The target is an addiction module antidote protein of the HigA family, from Bacteroidales.

Target sequence: MGNLGEPFIPTHPGEIVKEELEYRGISQKSFAKVVGVSYTMLNDILNGKRPMSTEFALLMEAAIGISADLLVNMQTRYNLQMARKDQKNIDRFEKLRNICASLL

Starting binder: SKVRVQKRKVKDLIKSHKEYVKDNPLMVKVTEVLIENPDETTEEEKALMKKLNDEELAEFEMFKDVFLFELEVLKRALAEAAAEAGGGGEEN

Predicted complex (target, then binder):
Amino acid sequence: MGNLGEPFIPTHPGEIVKEELEYRGISQKSFAKVVGVSYTMLNDILNGKRPMSTEFALLMEAAIGISADLLVNMQTRYNLQMARKDQKNIDRFEKLRNICASLL
Amino acid sequence: SKVRVQKRKVKDLIKSHKEYVKDNPLMVKVTEVLIENPDETTEEEKALMKKLNDEELAEFEMFKDVFLFELEVLKRALAEAAAEAGGGGEEN
């Protein structure tokens, strides 16, 4: 039986960027100016309130060297985890599985 | 220092993941194989991954991607520290 303990907290890719900026001692306001994005947009992404686009992931790779592939994969996985945990989706997918099982 | 901070980050990441999977023998084993062989995906790692269900595989792959990233950052910090200590002056 594959039993997992308490769930590994879904990691939004913004958390990786936020931790890296803190590691380097770079304020989010200064970083936003350097990379040419609004502070509000940067702050929202880094706090997981807004999805990280592929273009933004490429910007992070160019600015601070975090692989855009890593960031994009993390965002996709985060989106799937959050969607699978959403009760509205759980109910919808259960109904769909029941319909498809009777057809297959 | 950057080395010390990054070593702590890697250690904490490993500890957190090990606690998360501690009651799942397959996940424990594949995690150990990865940590001991970070530079390549060994045949043992591949074989263990095939035994994981979809959720377990997704969690392992997430850990692997983050772990390898943080380990690469640590390798760079170590190289920077070695260059500063060995150079003593300007680098060519």

All structures and binding effects described here are computed predictions, not experimental measurements.

Is E to A at position 59, in the binder's fourth helix, tolerated without loss of affinity? The starting design has no reliable placement on the target, so we cannot say what its E59 touches. The mutation is tolerated, with predicted affinity about the same. Trimming away this acidic side chain leaves the placement uncertain, and the starting design remains the best design so far.

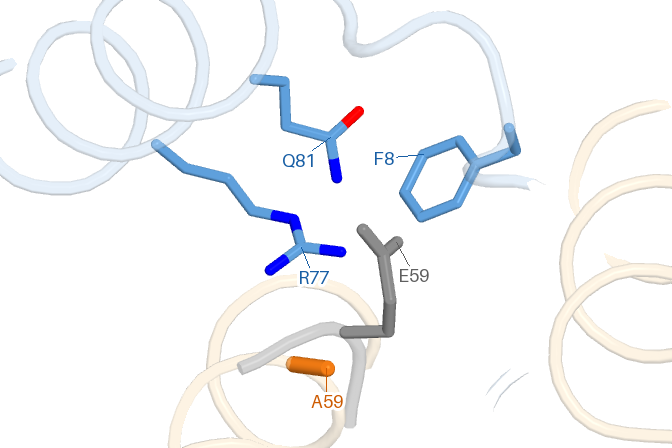
E to A at binder position 59 with target F8, R77 and Q81, showing the old side chain in gray, the new one in orange and target residues in blue. The close-ups each come from a single predicted structure, whose polar contacts are dashed; a bond that most other predictions lack is treated as absent in the text.

Would Y to T at position 20 compromise the binder's hold on the target? This tyrosine sits in the first helix, with no partners that can be assigned. The modelled hold probably stays about the same. Exchanging the ring for a small polar side chain does not settle how the proteins meet, and the mutation is not kept.

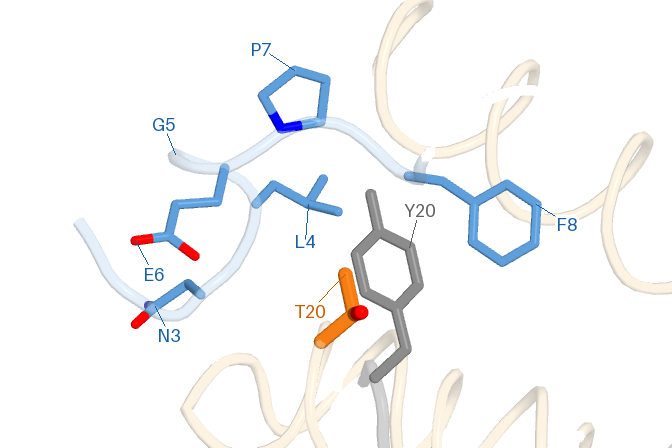
Y to T at binder position 20, with target N3, L4, G5, E6, P7 and F8.

Does V to F at position 66, a fourth-helix site whose contacts are unknown, reduce the binder's affinity? Yes, predicted affinity falls. Phenylalanine needs much more room than valine, but neither design docks clearly enough to show whether crowding is the cause.

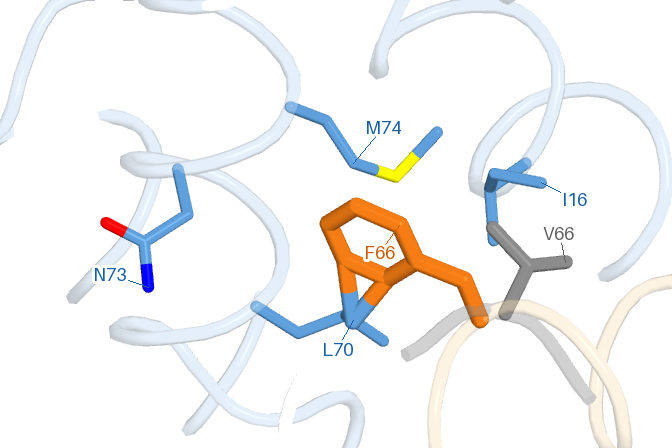
V to F at binder position 66, with target I16, L70, N73 and M74.

Can the binder take F to N at position 69 without losing affinity? Its F69 is also in the fourth helix, with no established partners. No, affinity is predicted to drop. The variant's placement is uncertain too, though one plausible reading is that a small polar amide cannot stand in for a large hydrophobic ring.

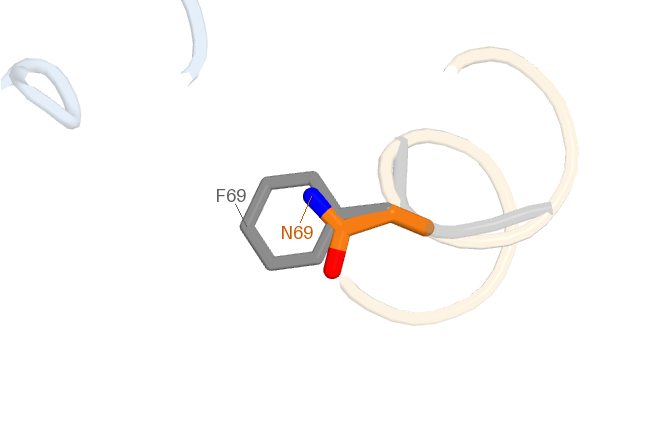
F to N at binder position 69, with the old binder overlaid on the new pose and no target residue near enough to draw.

Would Y to M at position 20, together with D to Y at position 23, loosen the binder's hold? The first site is helical and the second lies in a loop, and neither has dependable contacts. Yes, the hold is expected to weaken. There is no trustworthy interface to explain why, and the effects of the two mutations cannot be separated.

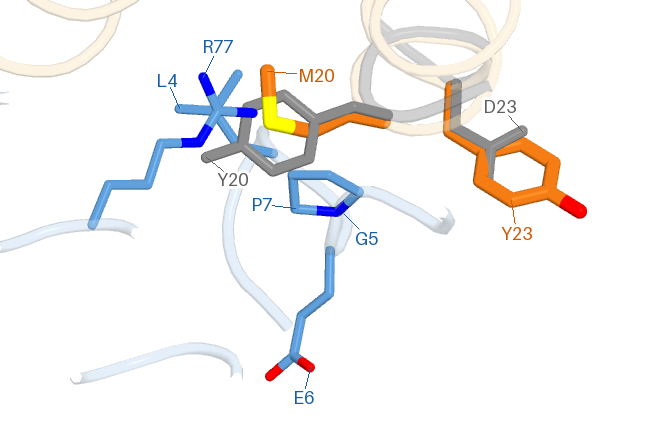
Y to M at binder position 20 and D to Y at position 23, with target L4, G5, E6, P7 and R77 and the old binder overlaid on the new pose.

Does V to Y at position 66, replacing the same unplaced valine as before, lower the binder's affinity? Yes, computed affinity goes down, again without a clear binding mode. Both aromatic replacements fare worse than valine, which suggests that this position prefers a compact side chain.

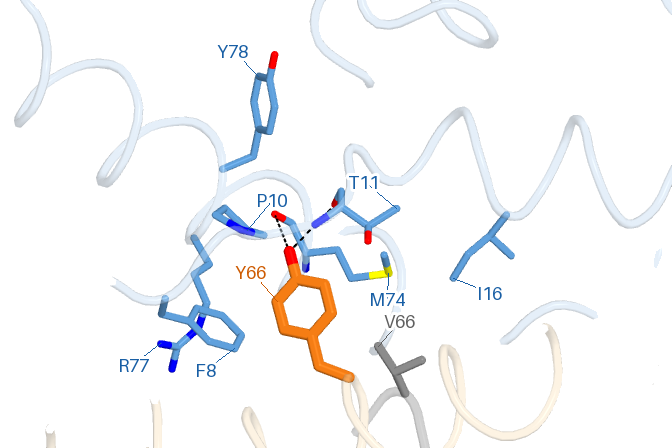
V to Y at binder position 66, with target F8, P10, T11, I16, M74, R77 and Y78.

Is M to W at position 62 tolerated? This methionine lies in the binder's fourth helix, and its neighbors on the target are unresolved. No, predicted affinity is lost. A bulky, rigid ring system may be harder to accommodate than flexible methionine, although there are no reliable contacts to confirm it.

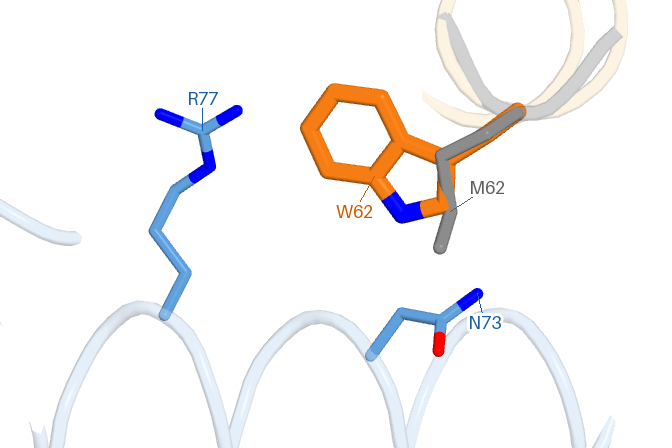
M to W at binder position 62, with target N73 and R77 and the old binder overlaid on the new pose.

Would changing that same methionine another way, M to L at position 62, compromise the hold? Probably not, as the predicted hold is about the same. Leucine is similar in size and also hydrophobic, which may be why it makes little difference. The docking remains ambiguous, and the starting design stays in place.

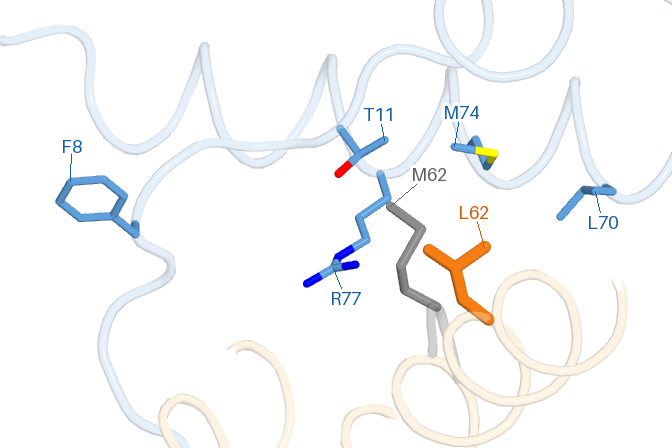
M to L at binder position 62, with target F8, T11, L70, M74 and R77.

Do V to M at position 5 and R to K at position 76 reduce affinity? They sit in the binder's first and fourth helices, respectively, and neither original residue has known partners. Yes, the pair lowers predicted affinity, even though lysine preserves the positive charge. With no settled structure for the complex, the loss is unexplained and could come from either mutation.

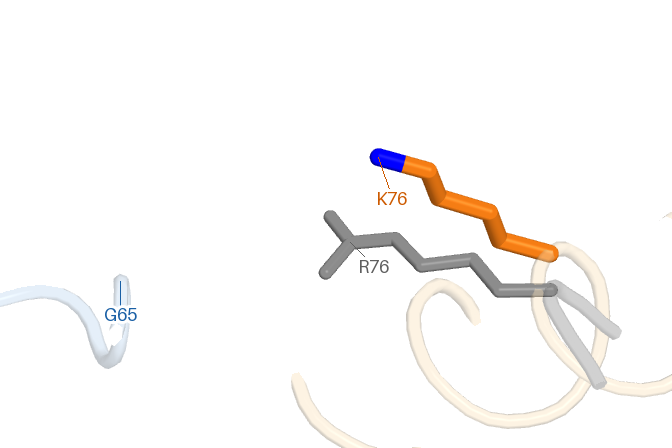
R to K at binder position 76, with target G65.

Is E to K at position 70 tolerated without loss of affinity? This reverses a charge on the binder's fourth helix, where the glutamate has no assignable contacts. Yes, and predicted affinity even improves. The binder now takes up a defined position, with its K70 forming a salt bridge to target E19. That part of the target is acidic, with E20 and E22 close by, so lysine probably supplies attraction where glutamate would be repelled. This becomes the best design so far, and K70 is carried forward.

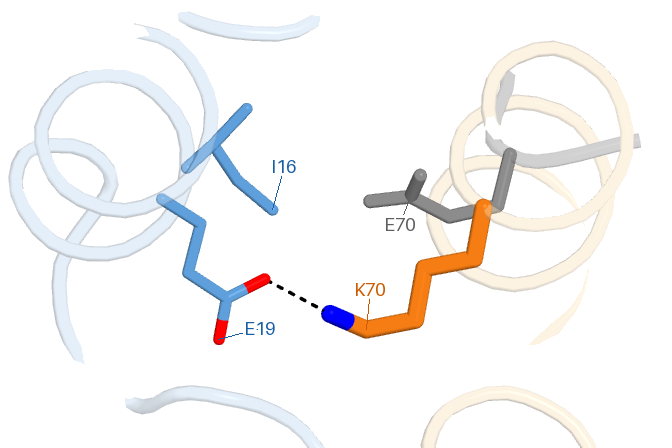
E to K at binder position 70, with target I16 and E19.

Would F to P at position 69 weaken the binder's grip? In the best design so far, binder F69 rests against a hydrophobic patch made of target I16, I66 and L70. Yes, the modelled grip weakens sharply, and the binder no longer has a reliable placement. Proline removes the ring and also lacks the backbone NH that a helix uses for hydrogen bonding, so it probably harms both the contact and the helix that presents it.

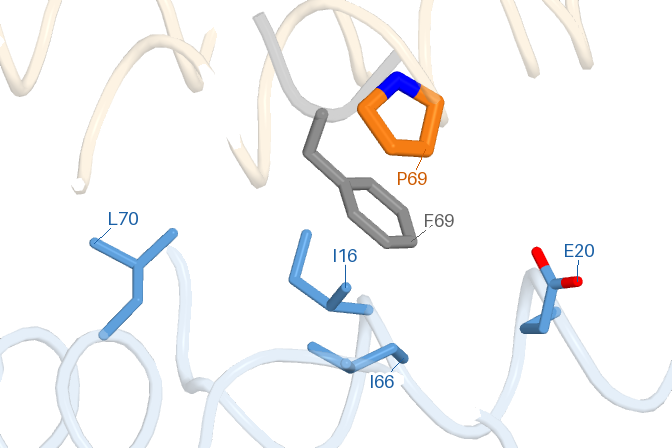
F to P at binder position 69, with target I16, E20, I66 and L70.

Does R to D at position 76 reduce affinity? Binder R76 forms a salt bridge with target E20 and lies against target Y23, although it is also near the positive charge of target R24. Yes, predicted affinity falls a long way, and the docking becomes uncertain. Aspartate is short and would bring a negative charge toward target E20, which seems to outweigh any benefit of removing the repulsion between the two arginines.

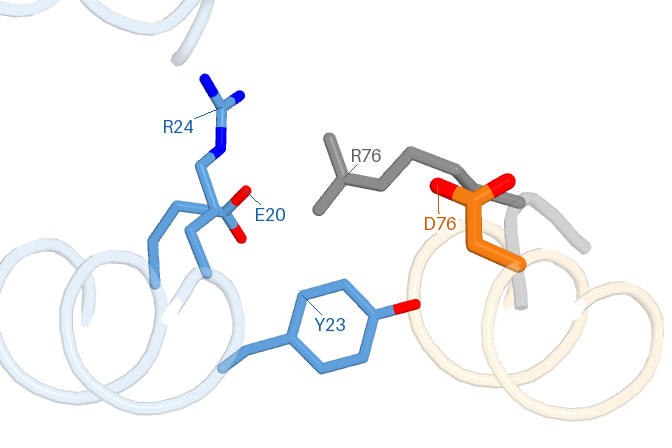
R to D at binder position 76, with target E20, Y23 and R24.

Is R to H at position 76 tolerated, starting from the same contacts with target E20 and Y23? No, computed affinity drops, and the histidine cannot be placed with confidence. Histidine is shorter than arginine and mostly uncharged at neutral pH. Simply avoiding a negative charge therefore seems insufficient, and reach and positive charge may both matter.

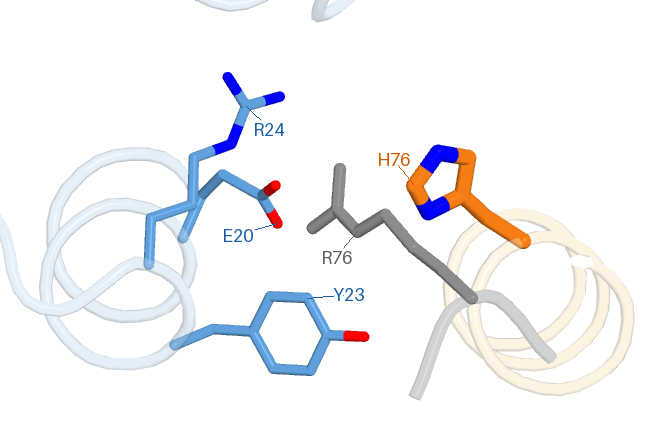
R to H at binder position 76, with target E20, Y23 and R24.

Would Y to F at position 20 compromise the hold? Binder Y20 leans on F8, in a loop near the target's N-terminus, and the mutation removes only its hydroxyl group. Yes, the predicted hold weakens and the binding mode becomes unclear. This points to a role for the hydroxyl, though the ring contact alone does not explain the loss.

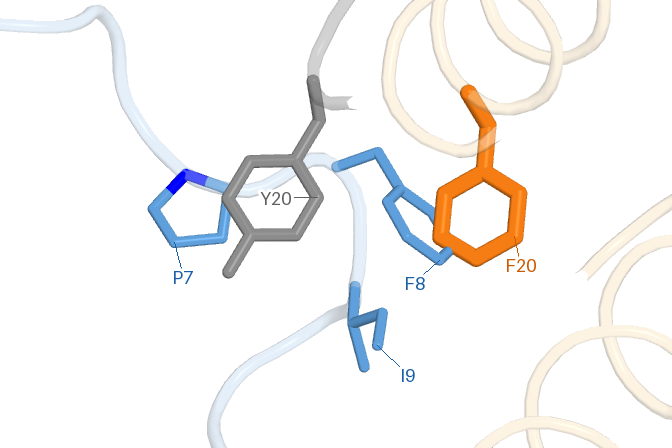
Y to F at binder position 20, with target P7, F8 and I9 and the variant overlaid on the earlier design's pose.

Do E to Y at position 59 and E to L at position 61 reduce the binder's affinity? Both glutamates are in the fourth helix, where E59 only grazes target F8 and Q81, and E61 just brushes target R77. No, together they raise predicted affinity. Binder Y59 settles against target L4 and F8, while binder L61 lies along target R77.

Elsewhere, binder Y20 gains a hydrogen bond to the backbone of target G5, and binder A58 meets target Q81 through both packing and a hydrogen bond from its own backbone. In exchange, binder M62 loses touch with target M74, and binder F69 with target I66 and L70. The gain probably comes from replacing two barely engaged charges with side chains that cover nonpolar surface, though neither mutation can be credited alone. Both are kept in the new best design so far.

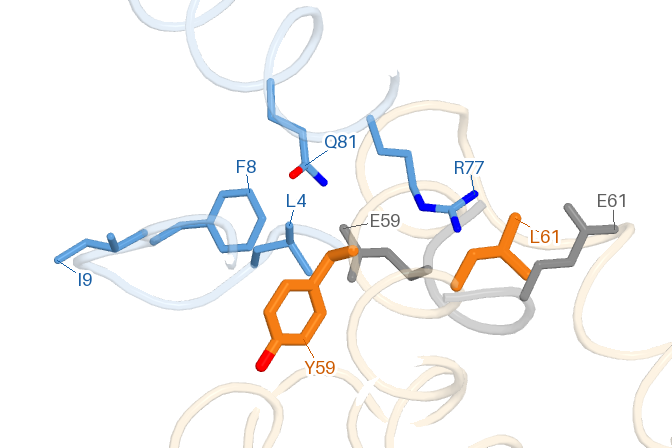
E to Y at binder position 59 and E to L at position 61, with target L4, F8, I9, R77 and Q81.

Can the binder tolerate F to L at position 69 along with R to M at position 76? Its F69 now contacts target I16 and E19, while its R76 pairs with target E20 and remains near target R24. No, the predicted loss of affinity is large, and no dependable placement remains. Methionine cannot form the salt bridge and leucine offers less surface than phenylalanine, so either or both could be responsible.

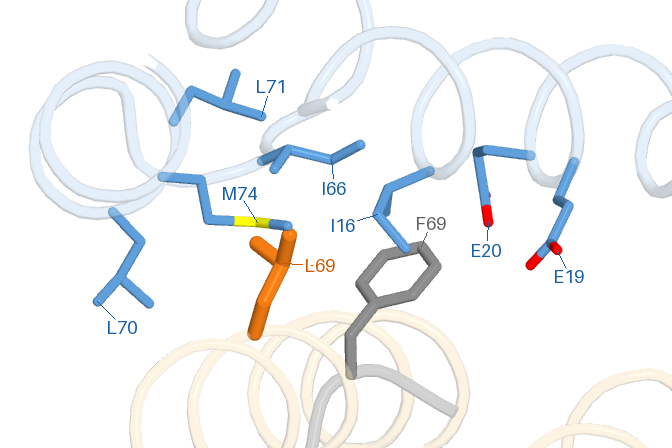
F to L at binder position 69, with target I16, E19, E20, I66, L70, L71 and M74.

Would M to D at position 62 loosen the hold? Binder M62 nestles against F8, P10 and T11 in the target's N-terminal loop. That is unlikely, as the hold is predicted to tighten greatly. Binder D62 still touches target F8 and T11, and it adds hydrogen bonds to both the side chain and the backbone of T11. Binder Y20 also trades its contacts with target G5 for a hydrogen bond to the backbone of target E6, and binder F69 gains contact with target E20.

Loops often leave backbone NH groups available, and a short carboxylate is well suited to accepting hydrogen bonds from such a group and a neighboring threonine hydroxyl. Methionine cannot match that, nor can the leucine and tryptophan tried in the starting design, which may explain aspartate's advantage. D62 is carried forward in the best design so far.

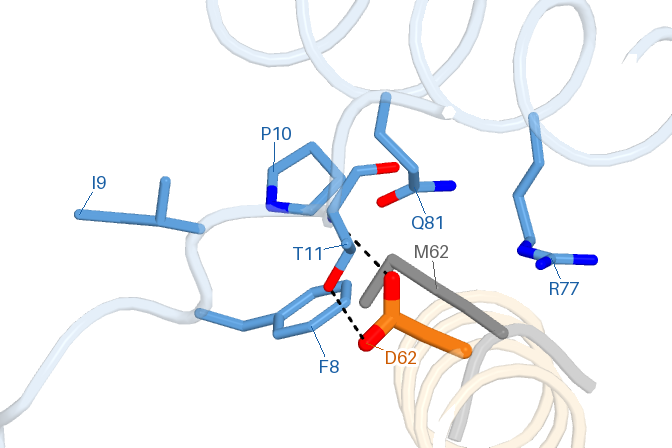
M to D at binder position 62, with target F8, I9, P10, T11, R77 and Q81.

Do K to M at position 2 and D to Y at position 62 lower affinity? Binder K2, in the first helix, rests on target Y23, and binder D62 touches target F8 and hydrogen bonds to target T11. Yes, modelled affinity drops steeply, and the complex loses its defined arrangement. A large tyrosine is unlikely to reproduce aspartate's close fit to the loop, but the mutation at position 2 may contribute as well.

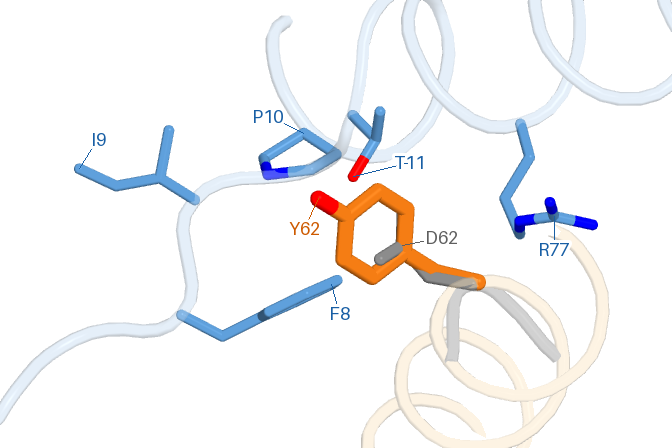
D to Y at binder position 62, with target F8, I9, P10, T11 and R77 and the variant overlaid on the earlier design's pose.

Is F to L at position 69 tolerated on its own? The binder's ring lies across target I16, E19 and E20. No, predicted affinity is far lower. The binder shifts, and its L69 keeps target I16 but otherwise contacts target L70, L71 and M74. Binder V5 replaces Q6 against target Y23, binder L68 replaces D65 against target L70, and binder D62 picks up target P10, while binder K70 loses its packing against target E19. Hydrophobic character alone appears insufficient here, and phenylalanine's broad, flat ring may help align the whole helix. The mutation is not kept.

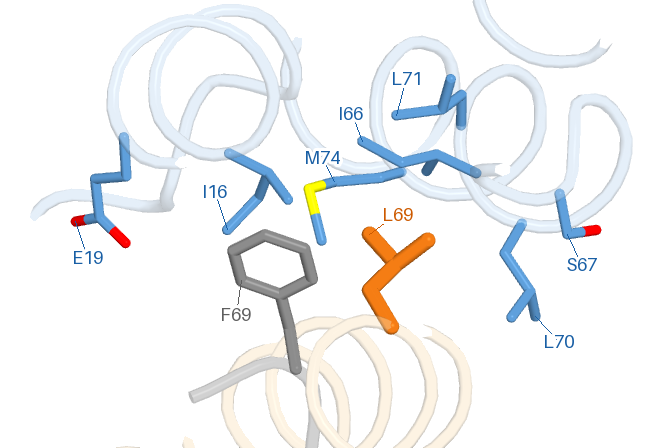
F to L at binder position 69, with target I16, E19, I66, S67, L70, L71 and M74.

The best design overall combines E to Y at position 59, E to L at position 61, M to D at position 62 and E to K at position 70. It is predicted to bind far better than the starting design, and its interface is modelled with confidence.

Final binder: SKVRVQKRKVKDLIKSHKEYVKDNPLMVKVTEVLIENPDETTEEEKALMKKLNDEELAYFLDFKDVFLFKLEVLKRALAEAAAEAGGGGEEN

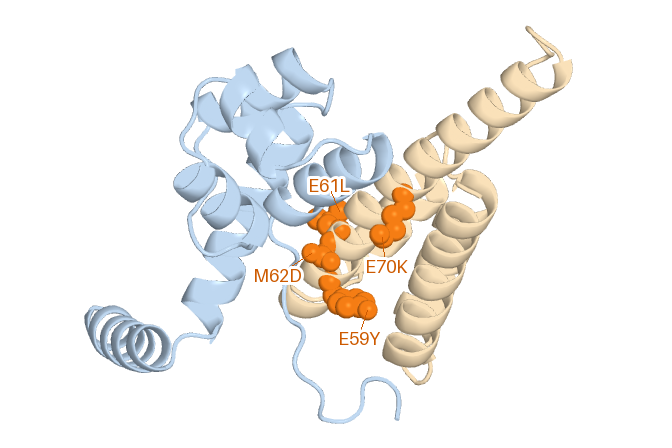
The whole final complex, with the target in pale blue, the binder in pale orange and side chains that differ from the start as orange spheres.

For this target, the predictions favor a binder whose fourth helix carries most of the interface and changes its chemistry along its length. Facing the target's N-terminal loop, they favor a short hydrogen bond acceptor at position 62, where aspartate engages target T11. Nearby, tyrosine at 59 and leucine at 61 do better as a pair than two glutamates, covering target F8 and R77. Facing the target's acidic helix, they favor long, positive side chains, with binder K70 pairing with target E19 and binder R76 with target E20. Phenylalanine at 69 supplies a broad surface against target I16, E19 and E20.

The binder's first helix adds Y20, which in the final model contacts target N3 and E6 and hydrogen bonds to the backbone of target E6 and F8. Tyrosine is favored over phenylalanine there, although threonine makes little difference in the poorly placed starting design. Other modelled contacts are not tested individually. Binder K2, Q6, V73, A77 and E80 gather around target Y23, binder A58 meets target Q81, and binder D65 forms a salt bridge with target R77 while touching target L70 and M74.

The predictions argue against acidic residues at binder positions 70 and 76, histidine at 76, and asparagine, proline or even leucine at 69. More tentatively, since the evidence comes from uncertain placements or paired mutations, they also disfavor bulky aromatic rings at 62 and 66, where compact side chains sit against target T11.